The target is a bacterial protein containing a chemotaxis phosphatase CheX-like domain, and the sequence here may cover just one domain. The site of interest is a mostly helical surface, bordered by loops and a little strand.

Target sequence: MLNSVKEAAENFCTHQIGASCEIKEAPTDKRTLIAYIDIQAQDGSKNRIYIASDNDFMQRVSKLFLEEDKSNENTLKDMTLETANLIVGSAKVIAEELGMPYTIGTPHFEKIGMFDFDYDELKVIYIDNDELIIAIKELDV

The starting design, an 82-residue minibinder: GLEEALAEIERHVRQYKLAQRNVPFITARFEEQMAALEAEGSARARLFIAIKRRVIVRLGELLEQSGEWHREAAEEALRAAQ

Computed backbone of the complex, before any changes:
Amino acid sequence: MLNSVKEAAENFCTHQIGASCEIKEAPTDKRTLIAYIDIQAQDGSKNRIYIASDNDFMQRVSKLFLEEDKSNENTLKDMTLETANLIVGSAKVIAEELGMPYTIGTPHFEKIGMFDFDYDELKVIYIDNDELIIAIKELDV
Amino acid sequence: GLEEALAEIERHVRQYKLAQRNVPFITARFEEQMAALEAEGSARARLFIAIKRRVIVRLGELLEQSGEWHREAAEEALRAAQ
């Protein structure tokens, strides 16, 4: 599961942003824009996928998609939701190739703040000092 | 060397194939979300539709650009192996 999401996020950085990225596993206490999408596998297991981004990372996304060099924070919240759609949707394509299909729920904006949610797996993607957190938490059914 | 160049080429091919499959799936998902927003009909829903439509257009443009980018990167990797 995390490998499909990680590969999708790397693909997003390479194809859409056009930037090299570094991947680390350290949690962070930065102020982030936090969204999530819940997914359900065929075996009934449910996972919550969090996307948490600092404003500078989402400004890169906003510049890419909306051609805005400076976006207000409501726009960056919307871009965070769309980034979640892009990454989790792309991960579904990879998961289906591996015989592990899942369904994708509606994106939800959670909050702006430090990422302080429980998780089972986490990766942090950097473009320069701009940060995108991807975390996965298995949900009780 | 040659082995390194072939591995780099294979990575570029896989990345482009992923993008070719992603973009239609995401576009369809966005279209479903836009249809629900259009049924709502509020001024804010129309703003969300405009953003999603812009993203769809850019995804298509970026897919075309990435095809060229991956081909060029693969050619460069092969030249560097000579």

All structures and changes in binding described here come from computer prediction, with nothing measured at the bench. Each trial makes one or two swaps in the binder and compares the variant with the current lead, the best design so far. We begin with the starting design, which has no reliable placement on the target.

## Trial 1: Q15L

What happens when Q15L puts a hydrophobic side chain in place of a polar one in the binder's first helix?

Result: Predicted binding is reduced. Neither version settles convincingly on the target, so contacts cannot tell us why.

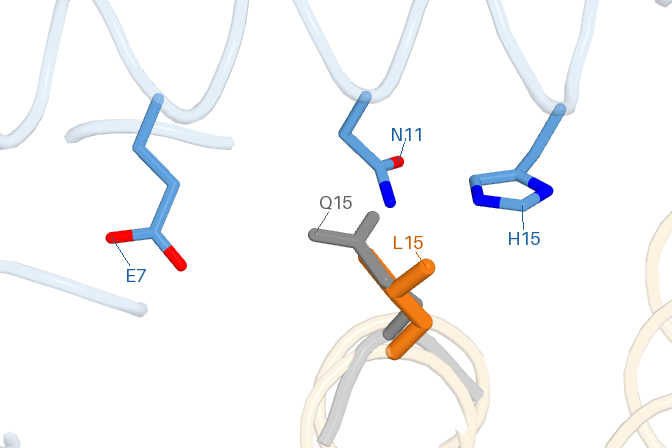
Q15L is shown with the old side chain in gray, the new one in orange, and target E7, N11 and H15 in blue. Only one of the repeated predictions is pictured each time, with dashes for its possible hydrogen bonds; the text follows the consensus of the predictions, so the two can differ.

## Trial 2: R54E

How does the design respond to R54E, a charge reversal in its second helix?

Result: Predicted affinity is lower. The site carries several acidic residues, so negative charge may be unwelcome, but without a dependable pose that is a guess.

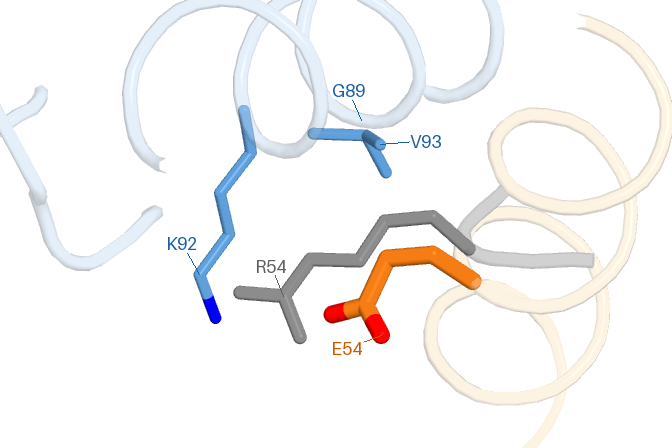
R54E appears with target G89, K92 and V93, the old binder laid onto the new pose.

## Trial 3: Q33R

What about adding a positive charge to the first helix with Q33R?

Result: The swap reduces predicted binding. The placement remains uncertain and the cause unclear, though extra positive charge evidently does not help just anywhere.

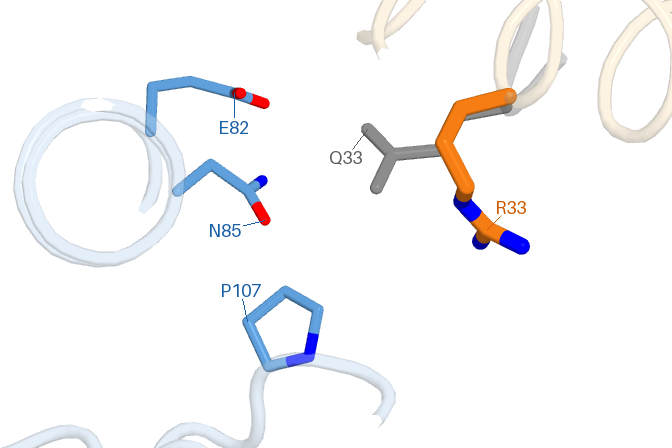
Q33R is drawn with target E82, N85 and P107.

## Trial 4: Q15D

Back at position 15, how does the short, acidic side chain of Q15D fare?

Result: Predicted binding is unchanged. Aspartate is tolerated where leucine is not, which hints at a preference for polarity, but there are no trustworthy contacts to check. The starting design remains the current lead.

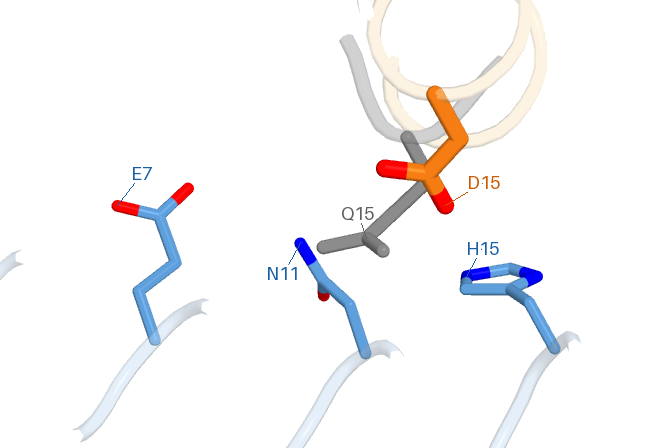
Q15D is shown with target E7, N11 and H15.

## Trial 5: F48R

What follows when F48R trades an aromatic ring in the second helix for a flexible, positive side chain?

Result: Predicted binding is greatly improved. The binder now takes a well-defined position, yet R48 only grazes target D78 and L81, too little to explain the gain. Arginine may suit the acidic surroundings, or removing phenylalanine may be what matters. This variant becomes the current lead.

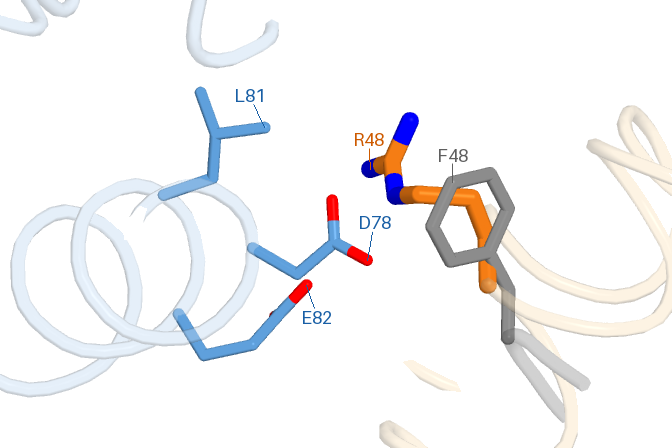
F48R appears with target D78, L81 and E82.

## Trial 6: N22Q

Does it matter if N22Q lengthens an amide side chain in the first helix by one carbon?

Result: Predicted affinity is higher. N22 hydrogen-bonds to target S90 and rests against S90 and V93. Q22 keeps that packing but bonds to the backbone of S90, while binder I51 gains contact with target L66. The extra reach plausibly gives the amide better geometry. N22Q is carried forward.

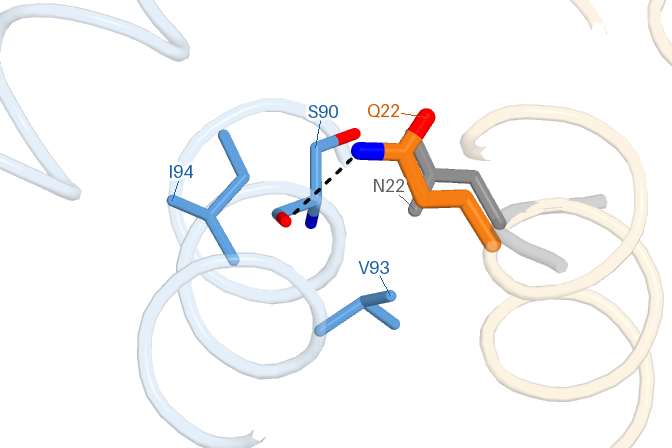
N22Q is drawn with target S90, V93 and I94.

## Trial 7: I51R

What does I51R do by replacing a branched hydrocarbon with a charge in the second helix?

Result: It leaves predicted binding unchanged. I51 lies against target L66 and D78. R51 gives up L66, packs against target T75 and D78, and forms a hydrogen bond to the former and a salt bridge to the latter. The polar gains may simply offset the lost hydrophobic contact. I51 stays.

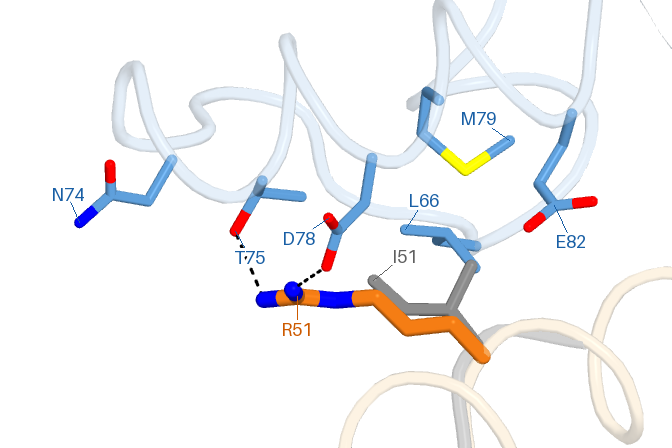
I51R is shown among target L66, T75, D78 and their neighbours.

## Trial 8: R21D and I26T

In the first helix, R21D reverses a charge and I26T introduces a smaller, more polar residue. How does the pair do?

Result: Predicted affinity is far lower. In the current lead, R21 packs against target V93 and E97 and forms a salt bridge with E97, while I26 covers target L86 and G89. The variant can no longer be placed reliably. Repulsion from E97 and poorer hydrophobic packing are both plausible, but we cannot separate them. Neither swap is kept.

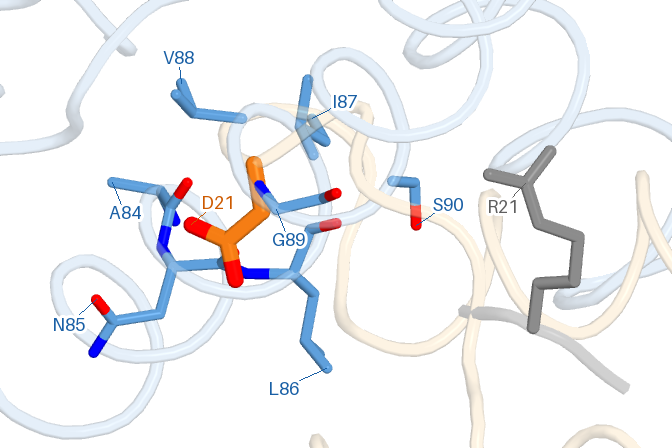
R21D appears with target residues A84 through S90, the variant laid onto the earlier design's pose.

## Trial 9: A19E and F30L

Suppose the first helix gains an acid through A19E and loses a ring through F30L. What then?

Result: Predicted binding is improved. A19 has no consistent partner, and E19 only brushes target H15. F30 touches target E82 and N85, whereas L30 touches just N85. Elsewhere, binder L18 gains packing with target V93, and binder L62 with target F65. Binder R14 loses its salt bridge to target E7, and binder V55 its contact with target L86.

The helices may be seating themselves more favorably, though neither swap can be credited alone. Both enter the current lead.

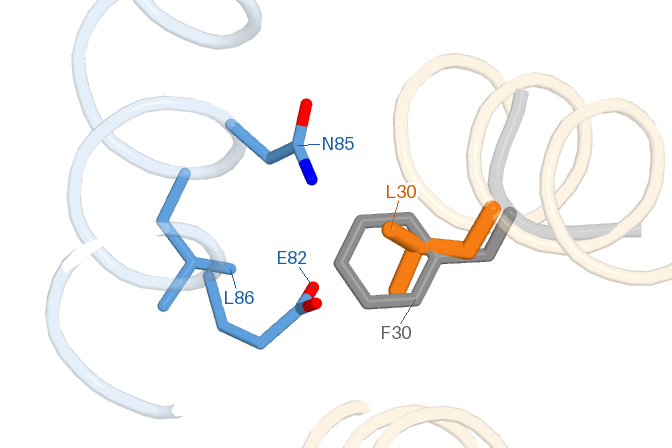
F30L is drawn with target E82, N85 and L86.

## Trial 10: K52R and R58Y

In the second helix, K52R preserves a positive charge while R58Y exchanges one for an aromatic ring. What is the net effect?

Result: Together they sharply reduce predicted binding. R52 keeps the lysine's packing and salt bridge with target E82. R58 bonds to the backbone of target L64 and leans on F65; Y58 bonds instead to target Q16 and touches Q16, L64 and F65. Among other shifts, binder R48 gains a salt bridge to target D78, but binder R54, L18 and V55 lose target E68, V93 and M79, respectively. The ring may unsettle the fit, although K52R could share responsibility. Both are dropped.

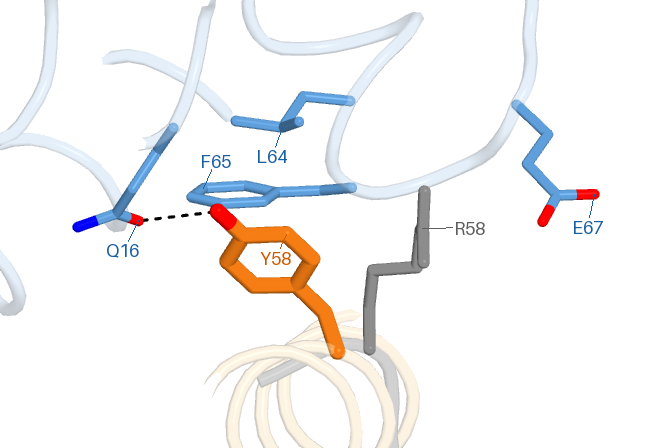
R58Y is shown with target Q16, L64, F65 and E67.

## Trial 11: G1S and R29Q

What comes of combining G1S, at the binder's amino terminus, with R29Q, which removes a charge from the first helix?

Result: Predicted binding is essentially unchanged. Position 1 has no lasting target contact either way. R29 hydrogen-bonds to target N85 and the G105 backbone and packs against I104, while Q29 merely skims target G89 and I104. Binder R58 picks up target E67, but the contacts do not clearly explain why the losses cost so little. The current lead stands.

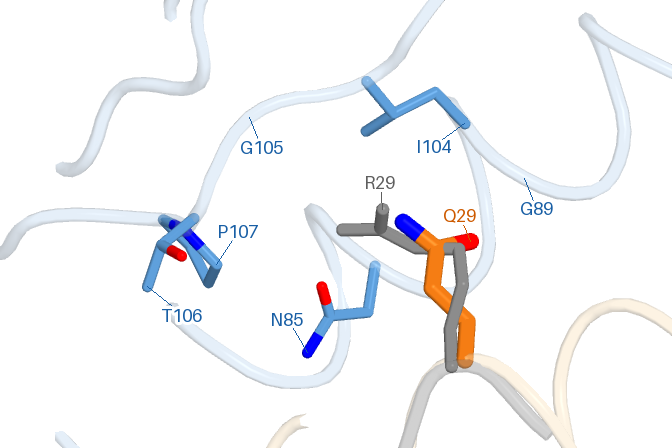
R29Q appears with target N85, G89 and I104 through P107.

## Trial 12: F25M

How does flexible methionine compare with a rigid ring when F25M is made in the first helix?

Result: Predicted affinity is about the same. F25 spans target G89, K92, V93 and I104, and M25 retains only G89 and K92. Covering the surface left open by the target's tiny glycine may be enough. F25 is retained.

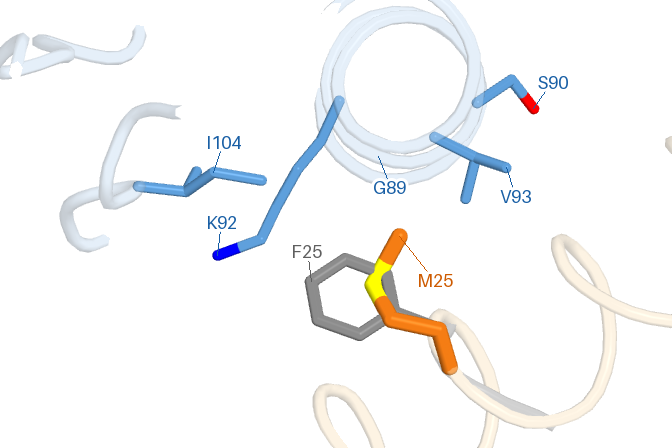
F25M is drawn with target G89, S90, K92, V93 and I104.

## Trial 13: R29Q

And what does R29Q do by itself?

Result: Again, predicted binding is unchanged. The hydrogen bonds to target N85 and G105 give way to glancing contacts with target I37, N85, G89, I104 and G105. Those bonds may add little because water can satisfy the same groups. The swap is not adopted.

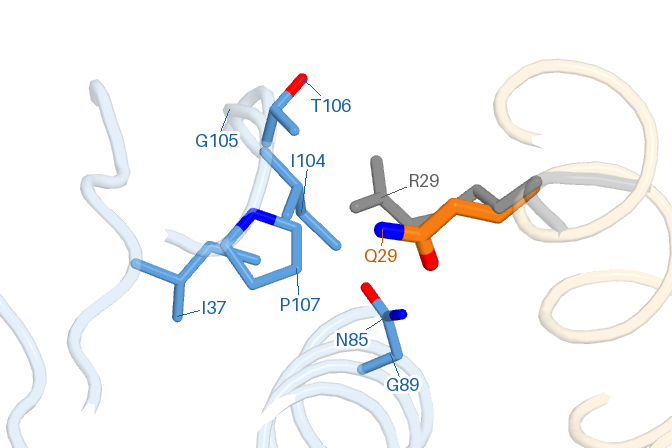
R29Q is shown amid target residues including I37, N85, G89, I104 and G105.

## Trial 14: R58K

Does the kind of positive side chain matter when R58K is made in the second helix?

Result: Predicted affinity holds level. K58 loses the hydrogen bond to the target's L64 backbone, but packs against target L64 and F65 and forms a salt bridge with E67. Binder E61 also comes close to that acid, and their repulsion may cancel some benefit. The current lead keeps R58.

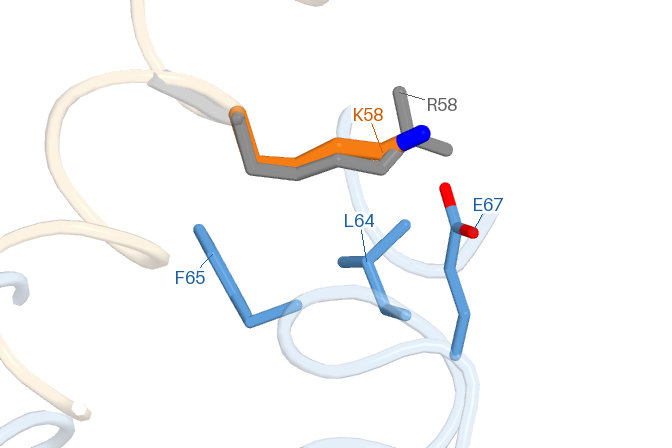
R58K appears with target L64, F65 and E67.

## Trial 15: F25Y

What if F25Y adds a hydroxyl to the ring in the first helix?

Result: There is no appreciable change in predicted binding. Like F25, Y25 lies across target G89, K92, V93 and I104, and it adds no hydrogen bond to the target. Taken with methionine, this suggests that several large side chains can supply the packing. F25 stays.

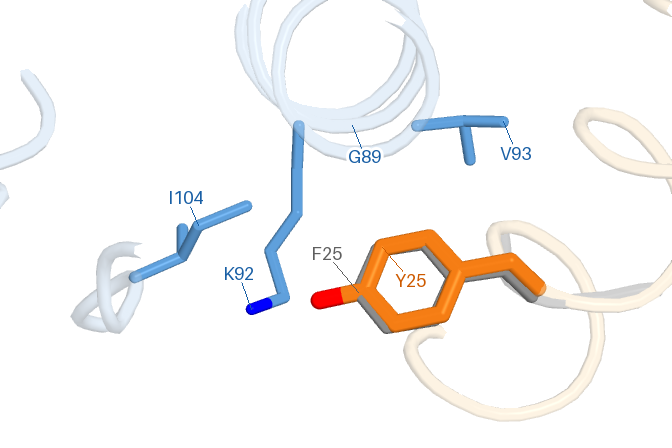
F25Y is drawn with target G89, K92, V93 and I104.

## Trial 16: R58H

How does the second helix take R58H, which brings a shorter, mostly neutral ring?

Result: Predicted binding is reduced. H58 touches target L64 and F65 but, like tyrosine, bonds to target Q16 in place of the L64 backbone. The first helix gains polar contacts with target E7, N11 and H15, while binder R54 loses its bonds to target L66 and E68. Since lysine is tolerated, position 58 seems to favor length and positive charge. The swap is set aside.

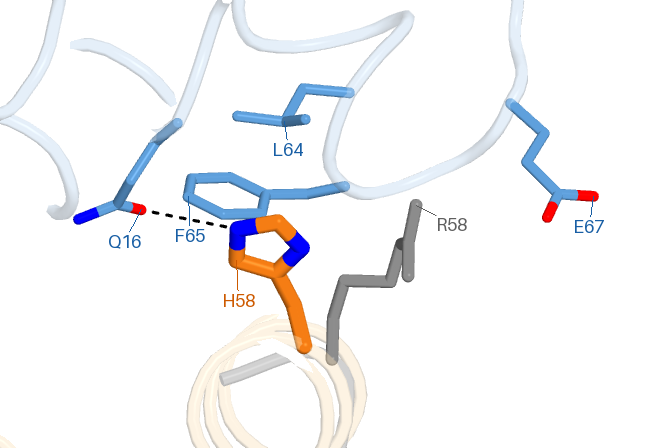
R58H is shown with target Q16, L64, F65 and E67.

## Trial 17: Q15E and V55H

Q15E adds an acid to the first helix, and V55H puts a polar ring in the second. Where does that leave the design?

Result: Its predicted affinity is much lower. Q15 hardly reaches target N11, whereas E15 packs against target H15. V55 sits on target F65 and M79; H55 keeps F65 but leaves M79 and hydrogen-bonds to target E82. Binder K52 loses its packing against that acid, and binder R54 its salt bridge to target E68, although binder R14 gains bridges to target E7 and E97. Histidine may fit the hydrophobic patch poorly, but its effect is not isolated. Neither swap is kept.

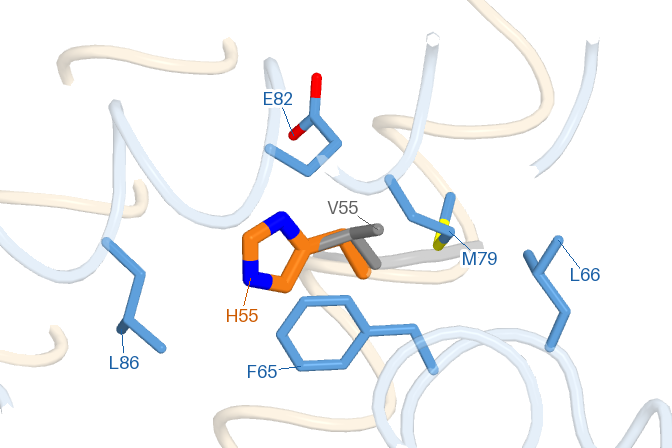
V55H appears with target F65, L66, M79, E82 and L86.

## Trial 18: A43P and R54K

What should we expect in the second helix from A43P, which constrains the backbone, and R54K, which shortens a basic side chain?

Result: Predicted binding is unchanged. Neither residue at position 43 steadily touches the target. K54 still rests on target L66 but lacks arginine's hydrogen bond to that backbone and its salt bridge to target E68. Losing this bridge is therefore unlikely, by itself, to explain the earlier drops. The current lead stands.

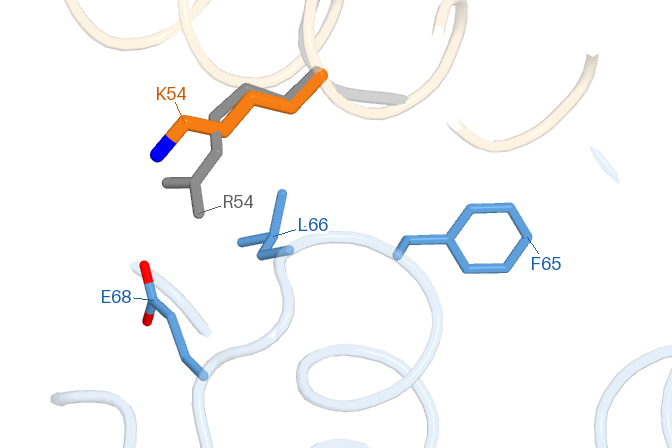
R54K is drawn with target F65, L66 and E68.

## Trial 19: L18F and R48M

What happens when L18F enlarges a hydrophobic residue in the first helix and R48M removes a charge from the second?

Result: Predicted affinity stays about the same. F18 keeps leucine's contacts with target V93 and I94 and adds N11, while binder Q22 loses target V93. R48 grazes target D78 and L81, and M48 only L81. Unless the two swaps offset each other, the benefit of F48R may owe more to removing phenylalanine than to adding charge. Neither is carried forward.

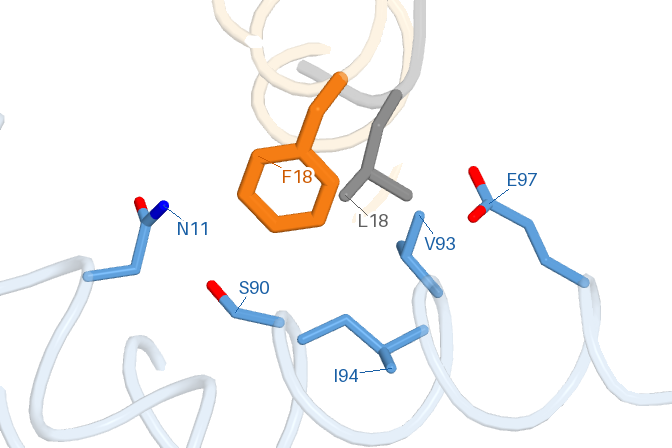
L18F is shown with target N11, S90, V93, I94 and E97.

## What does this target want from a binder?

The best design overall is the variant from trial 9, carrying A19E, N22Q, F30L and F48R. Its interface is modelled with confidence, and its predicted binding is greatly improved over the start.

Its sequence: GLEEALAEIERHVRQYKLEQRQVPFITARLEEQMAALEAEGSARARLRIAIKRRVIVRLGELLEQSGEWHREAAEEALRAAQ

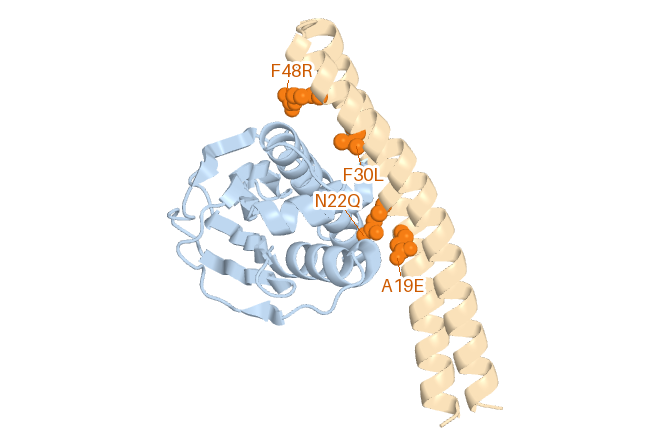
The whole final complex shows the target in pale blue and the binder in pale orange, with side chains that differ from the start as orange spheres.

The predictions favor two helices that combine hydrophobic packing with complementary charge. On the binder's first helix, L18, F25 and I26 cover target L86, G89, V93, I94 and I104, and position 25 accepts methionine or tyrosine too. Glutamine is preferred to asparagine at 22, where it reaches the target's S90 backbone. Leucine at 30 is favored in combination with glutamate at 19.

On the second helix, hydrophobic V55, L59 and L62 gather around target F65. Binder R44, K52 and R54 pair with target D78, E82 and E68, much as R21 on the first helix pairs with target E97. Position 58 does best with arginine or lysine, and 48 with a flexible chain such as arginine.

The predictions argue against phenylalanine at 48 and histidine at 58, and against the pairs R21D with I26T, K52R with R58Y, and Q15E with V55H. Q15L, Q33R and R54E are also disfavored, though tested only in the poorly placed starting design. Individual polar contacts are a weak guide: I51R adds them, R29Q removes them, and predicted binding is unchanged in both.